Designing a nanobody against DNA polymerase III subunit chi

The nanobody covers a patch of DNA polymerase III subunit chi from an unclassified Ferrovum. The patch runs from the target's helical D45 and W49, along a loop containing S55, V56 and P58, to H59 on a strand and on to I66 and E69. All structures and binding effects here are inferred by computation, not observed in experiments.

Target sequence: MTRIDFYTHVKDQVLVAQKLIQKAWEQKKTIWVRTATQHQAETLDALLWQINPTSVIPHCLSNDPIANEVPIVIDCAGQTPWHHDCLVNLHPERFDYFARFQRLLEIVSIDEQDRQAARLRFQYYRDRGFEIYTHDLSRK

Starting nanobody: QVQLVESGGGLVQVGGSLRLSCVVSGSTSSGGYMGWYRQAPGKRREMVADITSSGRTPYAGSVKGRFTISRDNAKKTSYLQMNNVKPEDTGVYYCRLAGRGEYWGQGTQVTVSS

Co-folded model of the target and the binder:
Amino acid sequence: MTRIDFYTHVKDQVLVAQKLIQKAWEQKKTIWVRTATQHQAETLDALLWQINPTSVIPHCLSNDPIANEVPIVIDCAGQTPWHHDCLVNLHPERFDYFARFQRLLEIVSIDEQDRQAARLRFQYYRDRGFEIYTHDLSRK
Amino acid sequence: QVQLVESGGGLVQVGGSLRLSCVVSGSTSSGGYMGWYRQAPGKRREMVADITSSGRTPYAGSVKGRFTISRDNAKKTSYLQMNNVKPEDTGVYYCRLAGRGEYWGQGTQVTVSS
Repeated sequence: MTRIDFYTHVKDQVLVAQKLIQKAWEQKKTIWVRTATQHQAETLDALLWQINPTSVIPHCLSNDPIANEVPIVIDCAGQTPWHHDCLVNLHPERFDYFARFQRLLEIVSIDEQDRQAARLRFQYYRDRGFEIYTHDLSRK
Repeated sequence: QVQLVESGGGLVQVGGSLRLSCVVSGSTSSGGYMGWYRQAPGKRREMVADITSSGRTPYAGSVKGRFTISRDNAKKTSYLQMNNVKPEDTGVYYCRLAGRGEYWGQGTQVTVSS
């Protein structure tokens, strides 16, 4: 049954996603990233090329011809996923395929509309009996 | 077994040019990333350039505009054209194939002399 982790009060969703991707790559896990916008997807793609210069993490956008050949896929379209270790969600809507994944990582920004949308997703998961953990990143 | 063999390293004068080649052999098909990394003495290995099977070519900022990566999928070969080389380009250059797995070559020495 999918384990769900909420990361809340996130100032930079793309940076948090990158850190989660780095950890998953080190553990040899696949990641499917669901982004809210194409710009966000492209920003994360560009960041992954630069952030780990000793060994660039193999990744691509979901519409790239090599998408089946890399462990990290960044998707804005809501396409049906083909690997299911980890889902990282930056999108305000619930991902219809979330229950296929071993882990769901919900990244919730400080924006009030994003937080309101996240409360609806949290309630949906709770009402269905999923195991949910919350990590508040506002603490300094 | 997958094997990567680099060639084309050597001594080059500052401002000169050099072309590195990496041939992939074994049972793996084309895929993922074919890349070049380098390691100077006493430093960590760093990405120089990558090229995907679909033709995307990200470069390290320090080499952008001077180095060009290309690949020939039929020959399972990647090339790194190094132009206008600088002393800081000195190091061991490693070929990398990454995607479903990760494979490295043995490296080829490039030495930029002043």

Numbering is sequential along each chain, with no antibody scheme. Residues belong to the binder unless marked as the target's. Each step is compared with the template, the best design so far.

Step 1. G99 in CDR3 only grazes target P58, E69 and P71. What does G99->P do?

Prediction: The mutation is expected to weaken binding, and no reliable pose emerges. Proline restricts the backbone, perhaps blocking a shape that glycine allows.

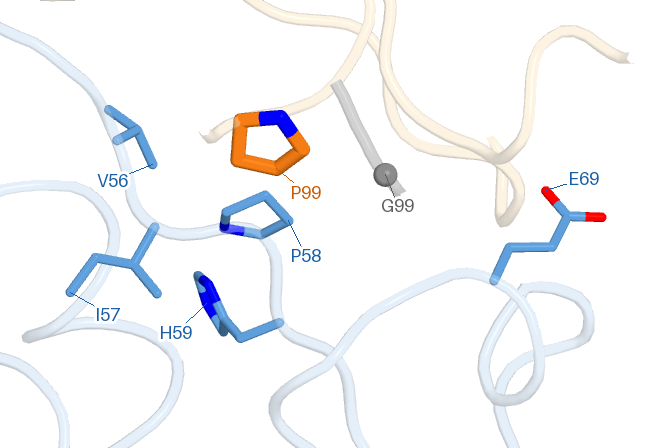
G99->P overlaid on the template's pose near target P58 and E69, with the old side chain gray, the new one orange and target residues blue. Dashes in these pictures mark polar contacts in a single prediction; only those that persist from model to model count as bonds in the text.

Step 2. T52 in CDR2 rests against target W49 and I66. How does T52->Y fare?

Prediction: Modelled binding weakens, and the binder's placement becomes uncertain. A tyrosine ring may be too large for the space threonine fills.

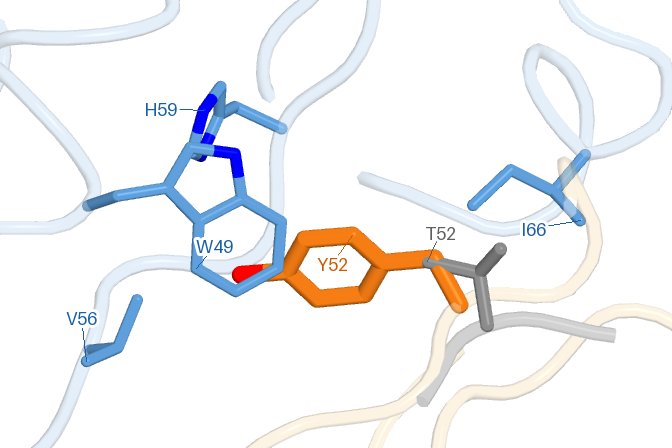
T52->Y overlaid on the template's pose near target W49 and I66.

Step 3. What about G99->A, which adds just a methyl group where glycine skims target P58, E69 and P71?

Prediction: This too is predicted to weaken binding, with no dependable pose. Since even alanine is disfavored, the position probably needs glycine's flexibility or small size.

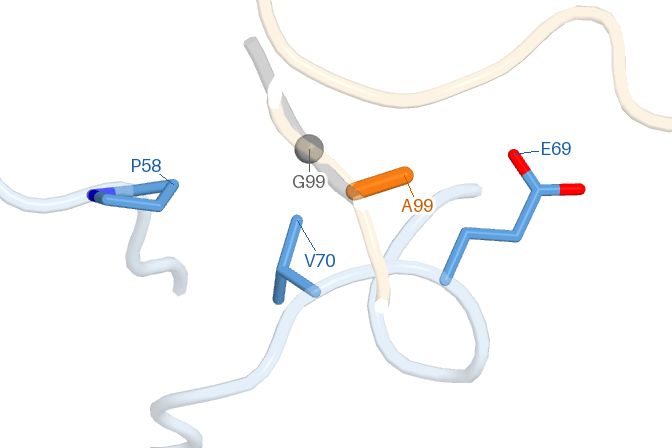
G99->A beside target P58, E69 and V70.

Step 4. G32 in CDR1 hydrogen-bonds through its backbone to target E69, S53 in CDR2 brushes target I66 and E69, and E102 in CDR3 hydrogen-bonds to target S55. What follows from G32->H/S53->V/E102->H?

Prediction: Weaker binding is expected, and the complex is poorly defined. Either hydrogen bond could be disturbed, but this step cannot separate the mutations.

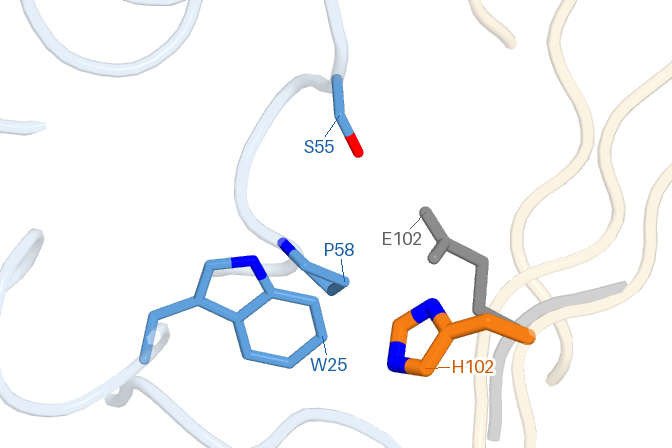
E102->H overlaid on the template's pose near target W25, S55 and P58.

Step 5. R56 in CDR2 forms a salt bridge with target D45, R96 in CDR3 hydrogen-bonds to target S55 and the target V56 backbone, and G99 lightly touches target P58, E69 and P71. What is the effect of R56->V/R96->F/G99->Y?

Prediction: The set is predicted to weaken binding and gives no trustworthy pose. Valine and phenylalanine cannot make the arginines' polar contacts, though losing G99 might suffice.

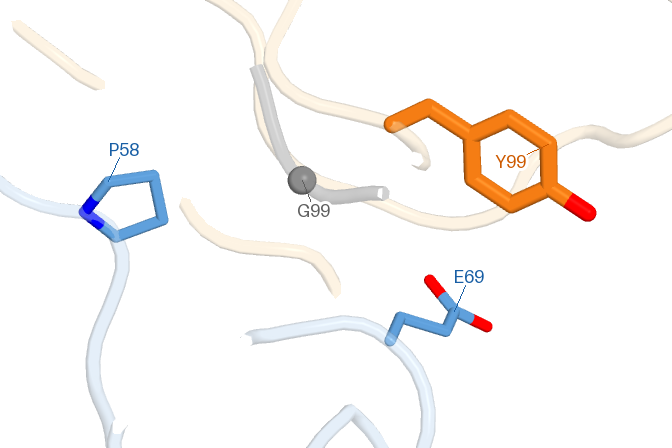
G99->Y overlaid on the template's pose near target P58 and E69.

Step 6. R100 in CDR3 lies against target E69, and their backbones share a hydrogen bond. How does R100->N compare?

Prediction: It is predicted to strengthen binding and becomes the template. N100 keeps the backbone bond, and both it and Y33 now pack against target V70. The shorter side chain may seat the loop better, with no apparent need for a positive charge.

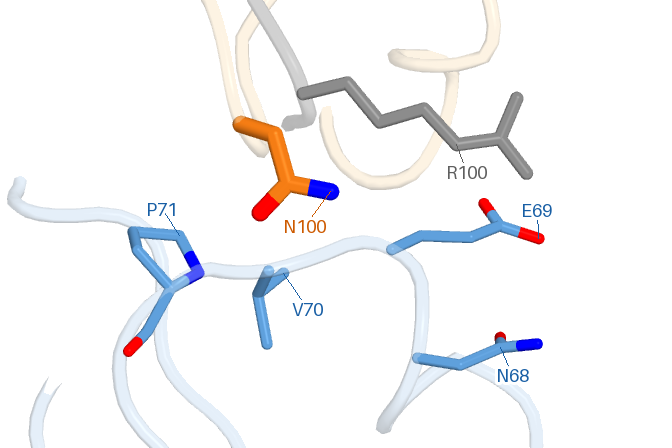
R100->N beside target N68, E69, V70 and P71.

Step 7. Y33 in CDR1 contacts target W49, P58, I66 and V70, and hydrogen-bonds to target H59, including its backbone. What happens with Y33->L?

Prediction: Computed binding weakens sharply, and no clear pose remains. Leucine is hydrophobic but probably cannot fill this site as a flat ring does.

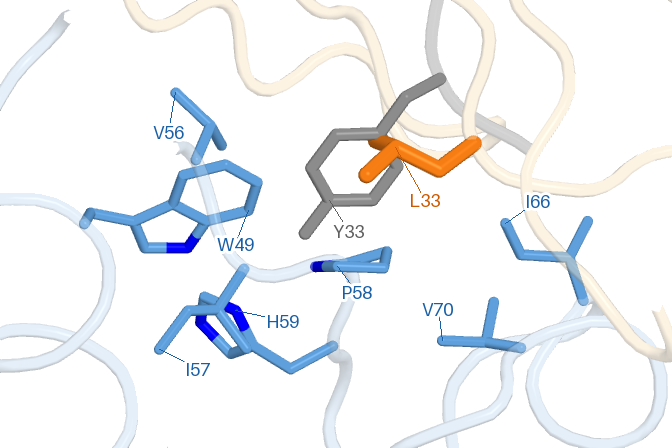
Y33->L among target W49, P58, H59, I66 and V70.

Step 8. R56 pairs with target D45, P58 in CDR2 leans on target W49, and G99 grazes target W25, P58 and E69 to P71. What does R56->V/P58->V/G99->N do?

Prediction: A large loss of binding is expected, with the pose unresolved. Removing the salt bridge and replacing the glycine are both plausible causes, and neither is isolated here.

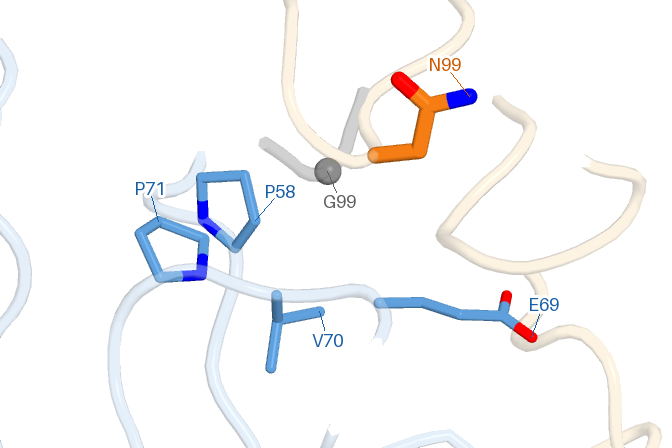
G99->N overlaid on the template's pose near target P58, E69 and V70.

Step 9. How does Y33->S affect the position that packs among target W49, P58, I66 and V70 and bonds to target H59?

Prediction: It is predicted to weaken binding greatly, leaving no convincing pose. Serine keeps a hydroxyl but likely lacks the reach and surface to replace the ring.

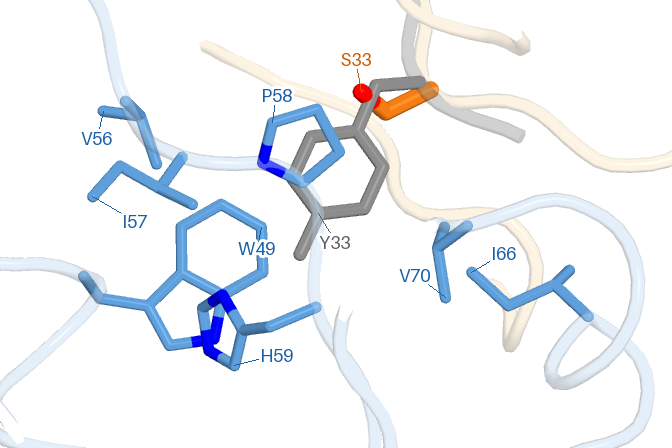
Y33->S overlaid on the template's pose among target W49, P58, H59 and I66.

Step 10. The backbone of G32 bonds to target E69. What does G32->H do alone?

Prediction: Modelled binding falls steeply, and the binder has no settled position. A side chain here may crowd the target or reshape CDR1. This mutation could account for step 4, although the template differs.

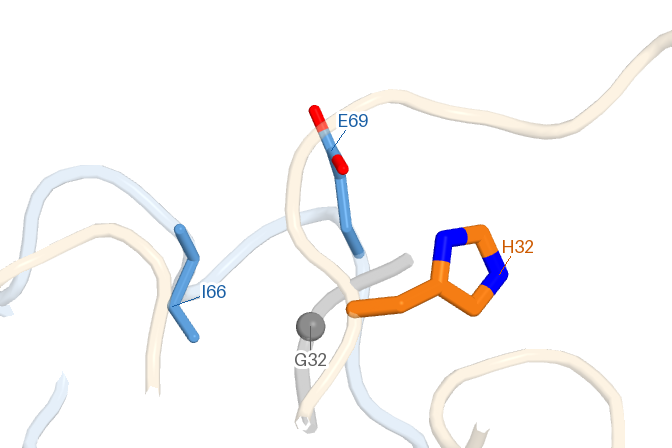
G32->H beside target I66 and E69.

Step 11. The binder's P58 sits against target W49. What comes of P58->K?

Prediction: Binding is expected to strengthen, and this becomes the template. K58 still packs on target W49, plausibly using its long aliphatic stem. Y33 gains contact with target V56 and S53 bonds to target E69, while R96 stops packing on target S55. The benefit may come from this wider adjustment.

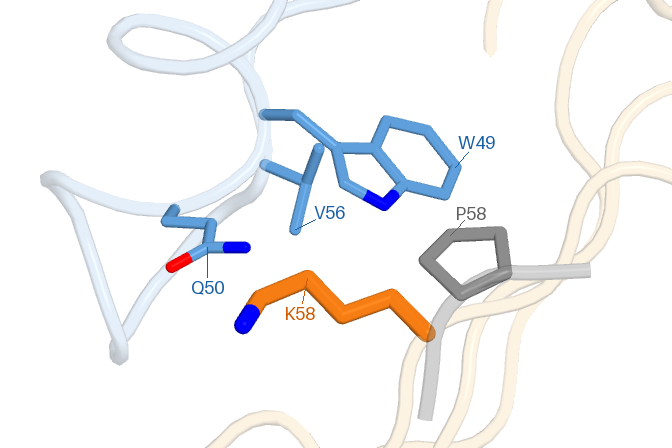
P58->K beside target W49, Q50 and V56.

Step 12. S54 in CDR2 makes only glancing contact with target D64 and I66. How does S54->D fare?

Prediction: The mutation is predicted to weaken binding markedly, and no reliable complex results. The new carboxylate may be repelled by target D64.

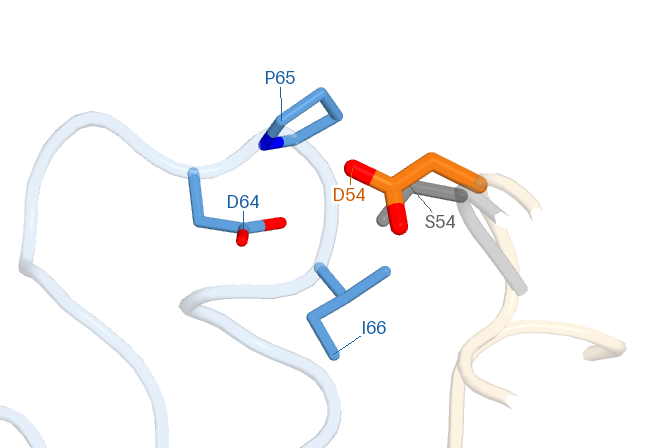
S54->D overlaid on the template's pose near target D64, P65 and I66.

Step 13. G32 skims target I66, E69 and V70, T52 packs against target W49 and I66, and G99 brushes target P58 and E69 to P71. What follows from G32->F/T52->F/G99->R?

Prediction: Much weaker binding is computed, with no firm pose. Each position has already responded poorly to a larger residue, so any could contribute.

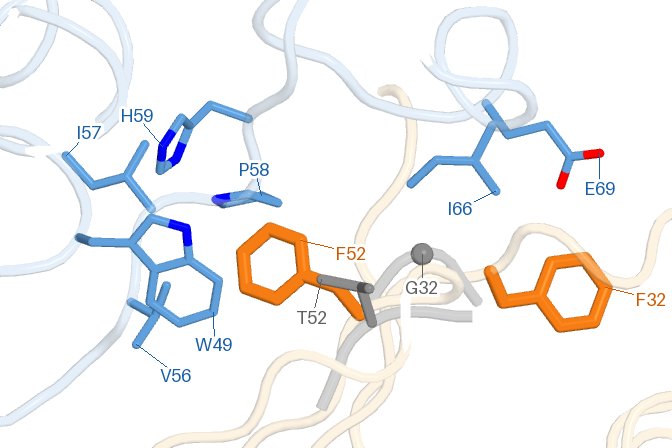
T52->F and G32->F near target W49, H59, I66 and E69.

Step 14. Y33 now packs against target W49, V56, P58 and V70 and hydrogen-bonds to target H59. What is the effect of Y33->F?

Prediction: Removing the hydroxyl is predicted to strengthen binding, and the variant becomes the template. F33 loses the hydrogen bonds but keeps the packing and extends it to target H59 and I66. Taken with leucine and serine, this suggests that the aromatic ring matters most.

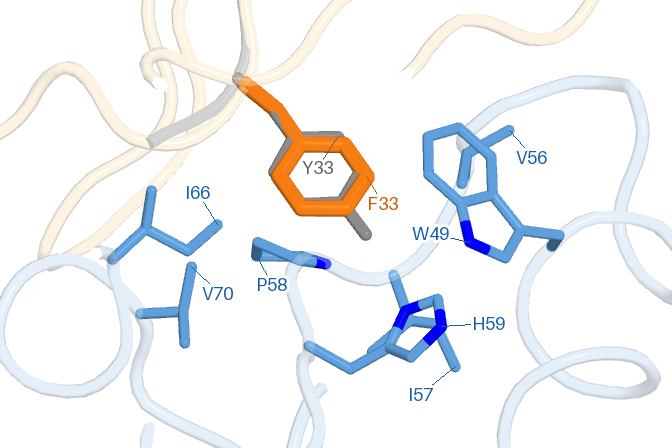
Y33->F among target W49, V56, P58, H59, I66 and V70.

Step 15. G32 lightly touches target I66, E69 and V70. What does G32->K do?

Prediction: Expected binding weakens substantially. K32 forms a salt bridge with target D64 and packs on target V70, and K58 and N100 gain hydrogen bonds to the target backbone. However, F33 loses target V70, framework M47 loses target V56, and T52 loses target I66. Making room for a side chain seems to cost more than the new bonds repay.

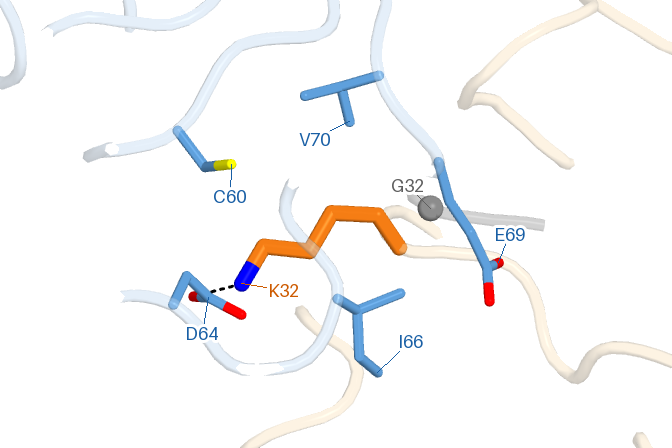
G32->K beside target D64, I66, E69 and V70.

Step 16. S30 in CDR1 grazes target E69, F33 sits among target W49, V56, P58, H59, I66 and V70, and D50 in CDR2 rests on target W49. How does S30->G/F33->Y/D50->P compare?

Prediction: Together they are predicted to strengthen binding and give the new template. G30 makes no lasting contact, Y33 restores the bonds to target H59, and P50 packs on target V56. G32 bonds to target E69, K58 bonds to the target W49 backbone, and M47 reaches target S55, while framework Y37 loses its contacts with target S55 and V56. Removing a charge beside a hydrophobic patch may help, but no single mutation can be credited.

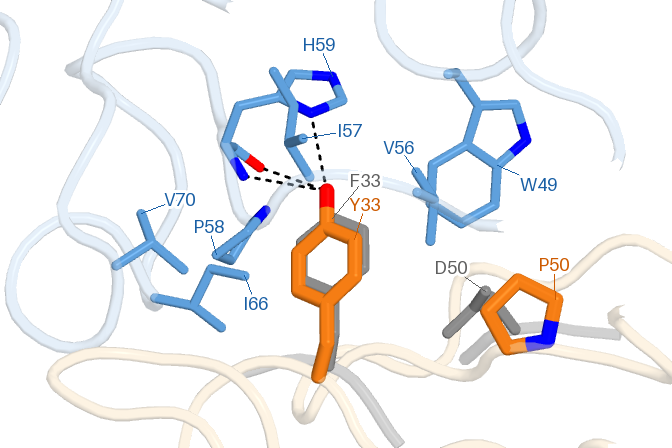
F33->Y and D50->P near target W49, V56, P58 and H59.

Step 17. G101 in CDR3 has no persistent contact with the target. What happens with G101->K?

Prediction: Modelled binding weakens greatly, although K101 also stays clear of the target. S29 and G31 gain bonds to target E69 and S53 packs on target I66, but G32 loses its bond, Y33 loses target V70, and M47 loses target V56. The effect appears indirect, perhaps through loop shape.

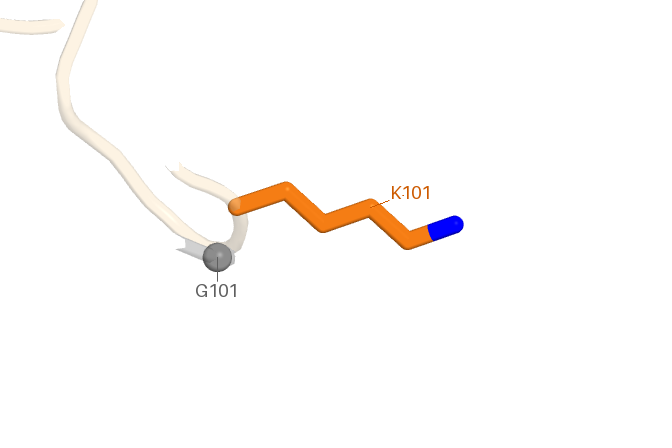
G101->K, with no target residue close enough to be drawn.

The best design comes from step 16 and carries S30->G/D50->P/P58->K/R100->N, with Y33 restored. It is predicted to bind far more strongly than the starting nanobody, and its modelled interface is well defined.

Final nanobody: QVQLVESGGGLVQVGGSLRLSCVVSGSTSGGGYMGWYRQAPGKRREMVAPITSSGRTKYAGSVKGRFTISRDNAKKTSYLQMNNVKPEDTGVYYCRLAGNGEYWGQGTQVTVSS

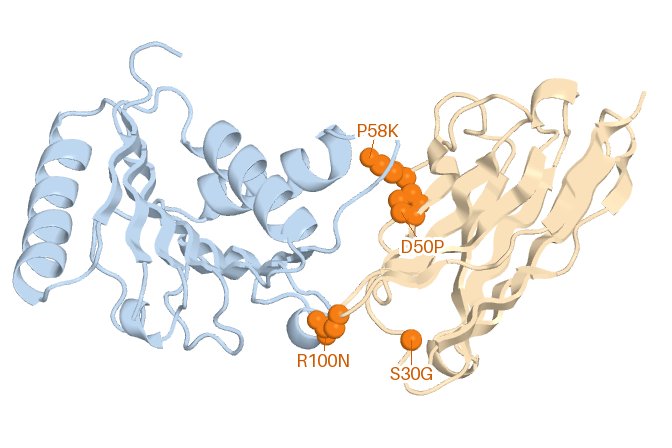
The final complex, with the target pale blue, the binder pale orange and side chains that differ from the start as orange spheres.

Against this target, the predictions favor an aromatic ring, tyrosine or phenylalanine, at binder position 33, set among target W49, V56, P58, H59 and V70. Around it, the favored design has nonpolar M47 and P50 on target V56, compact T52 between target W49 and I66, and K58 along target W49. Its polar contacts come from R56 with target D45, R96 with the target V56 backbone, and G32, S53 and N100 with target E69. The arginines at 56 and 96 are only changed in combinations, so their individual importance is uncertain.

The predictions also favor keeping glycine at 32, 99 and 101, and avoiding a ring at 52, an acid at 54 or a nonaromatic residue at 33. A new salt bridge appears to be a poor trade if it disturbs the central packing.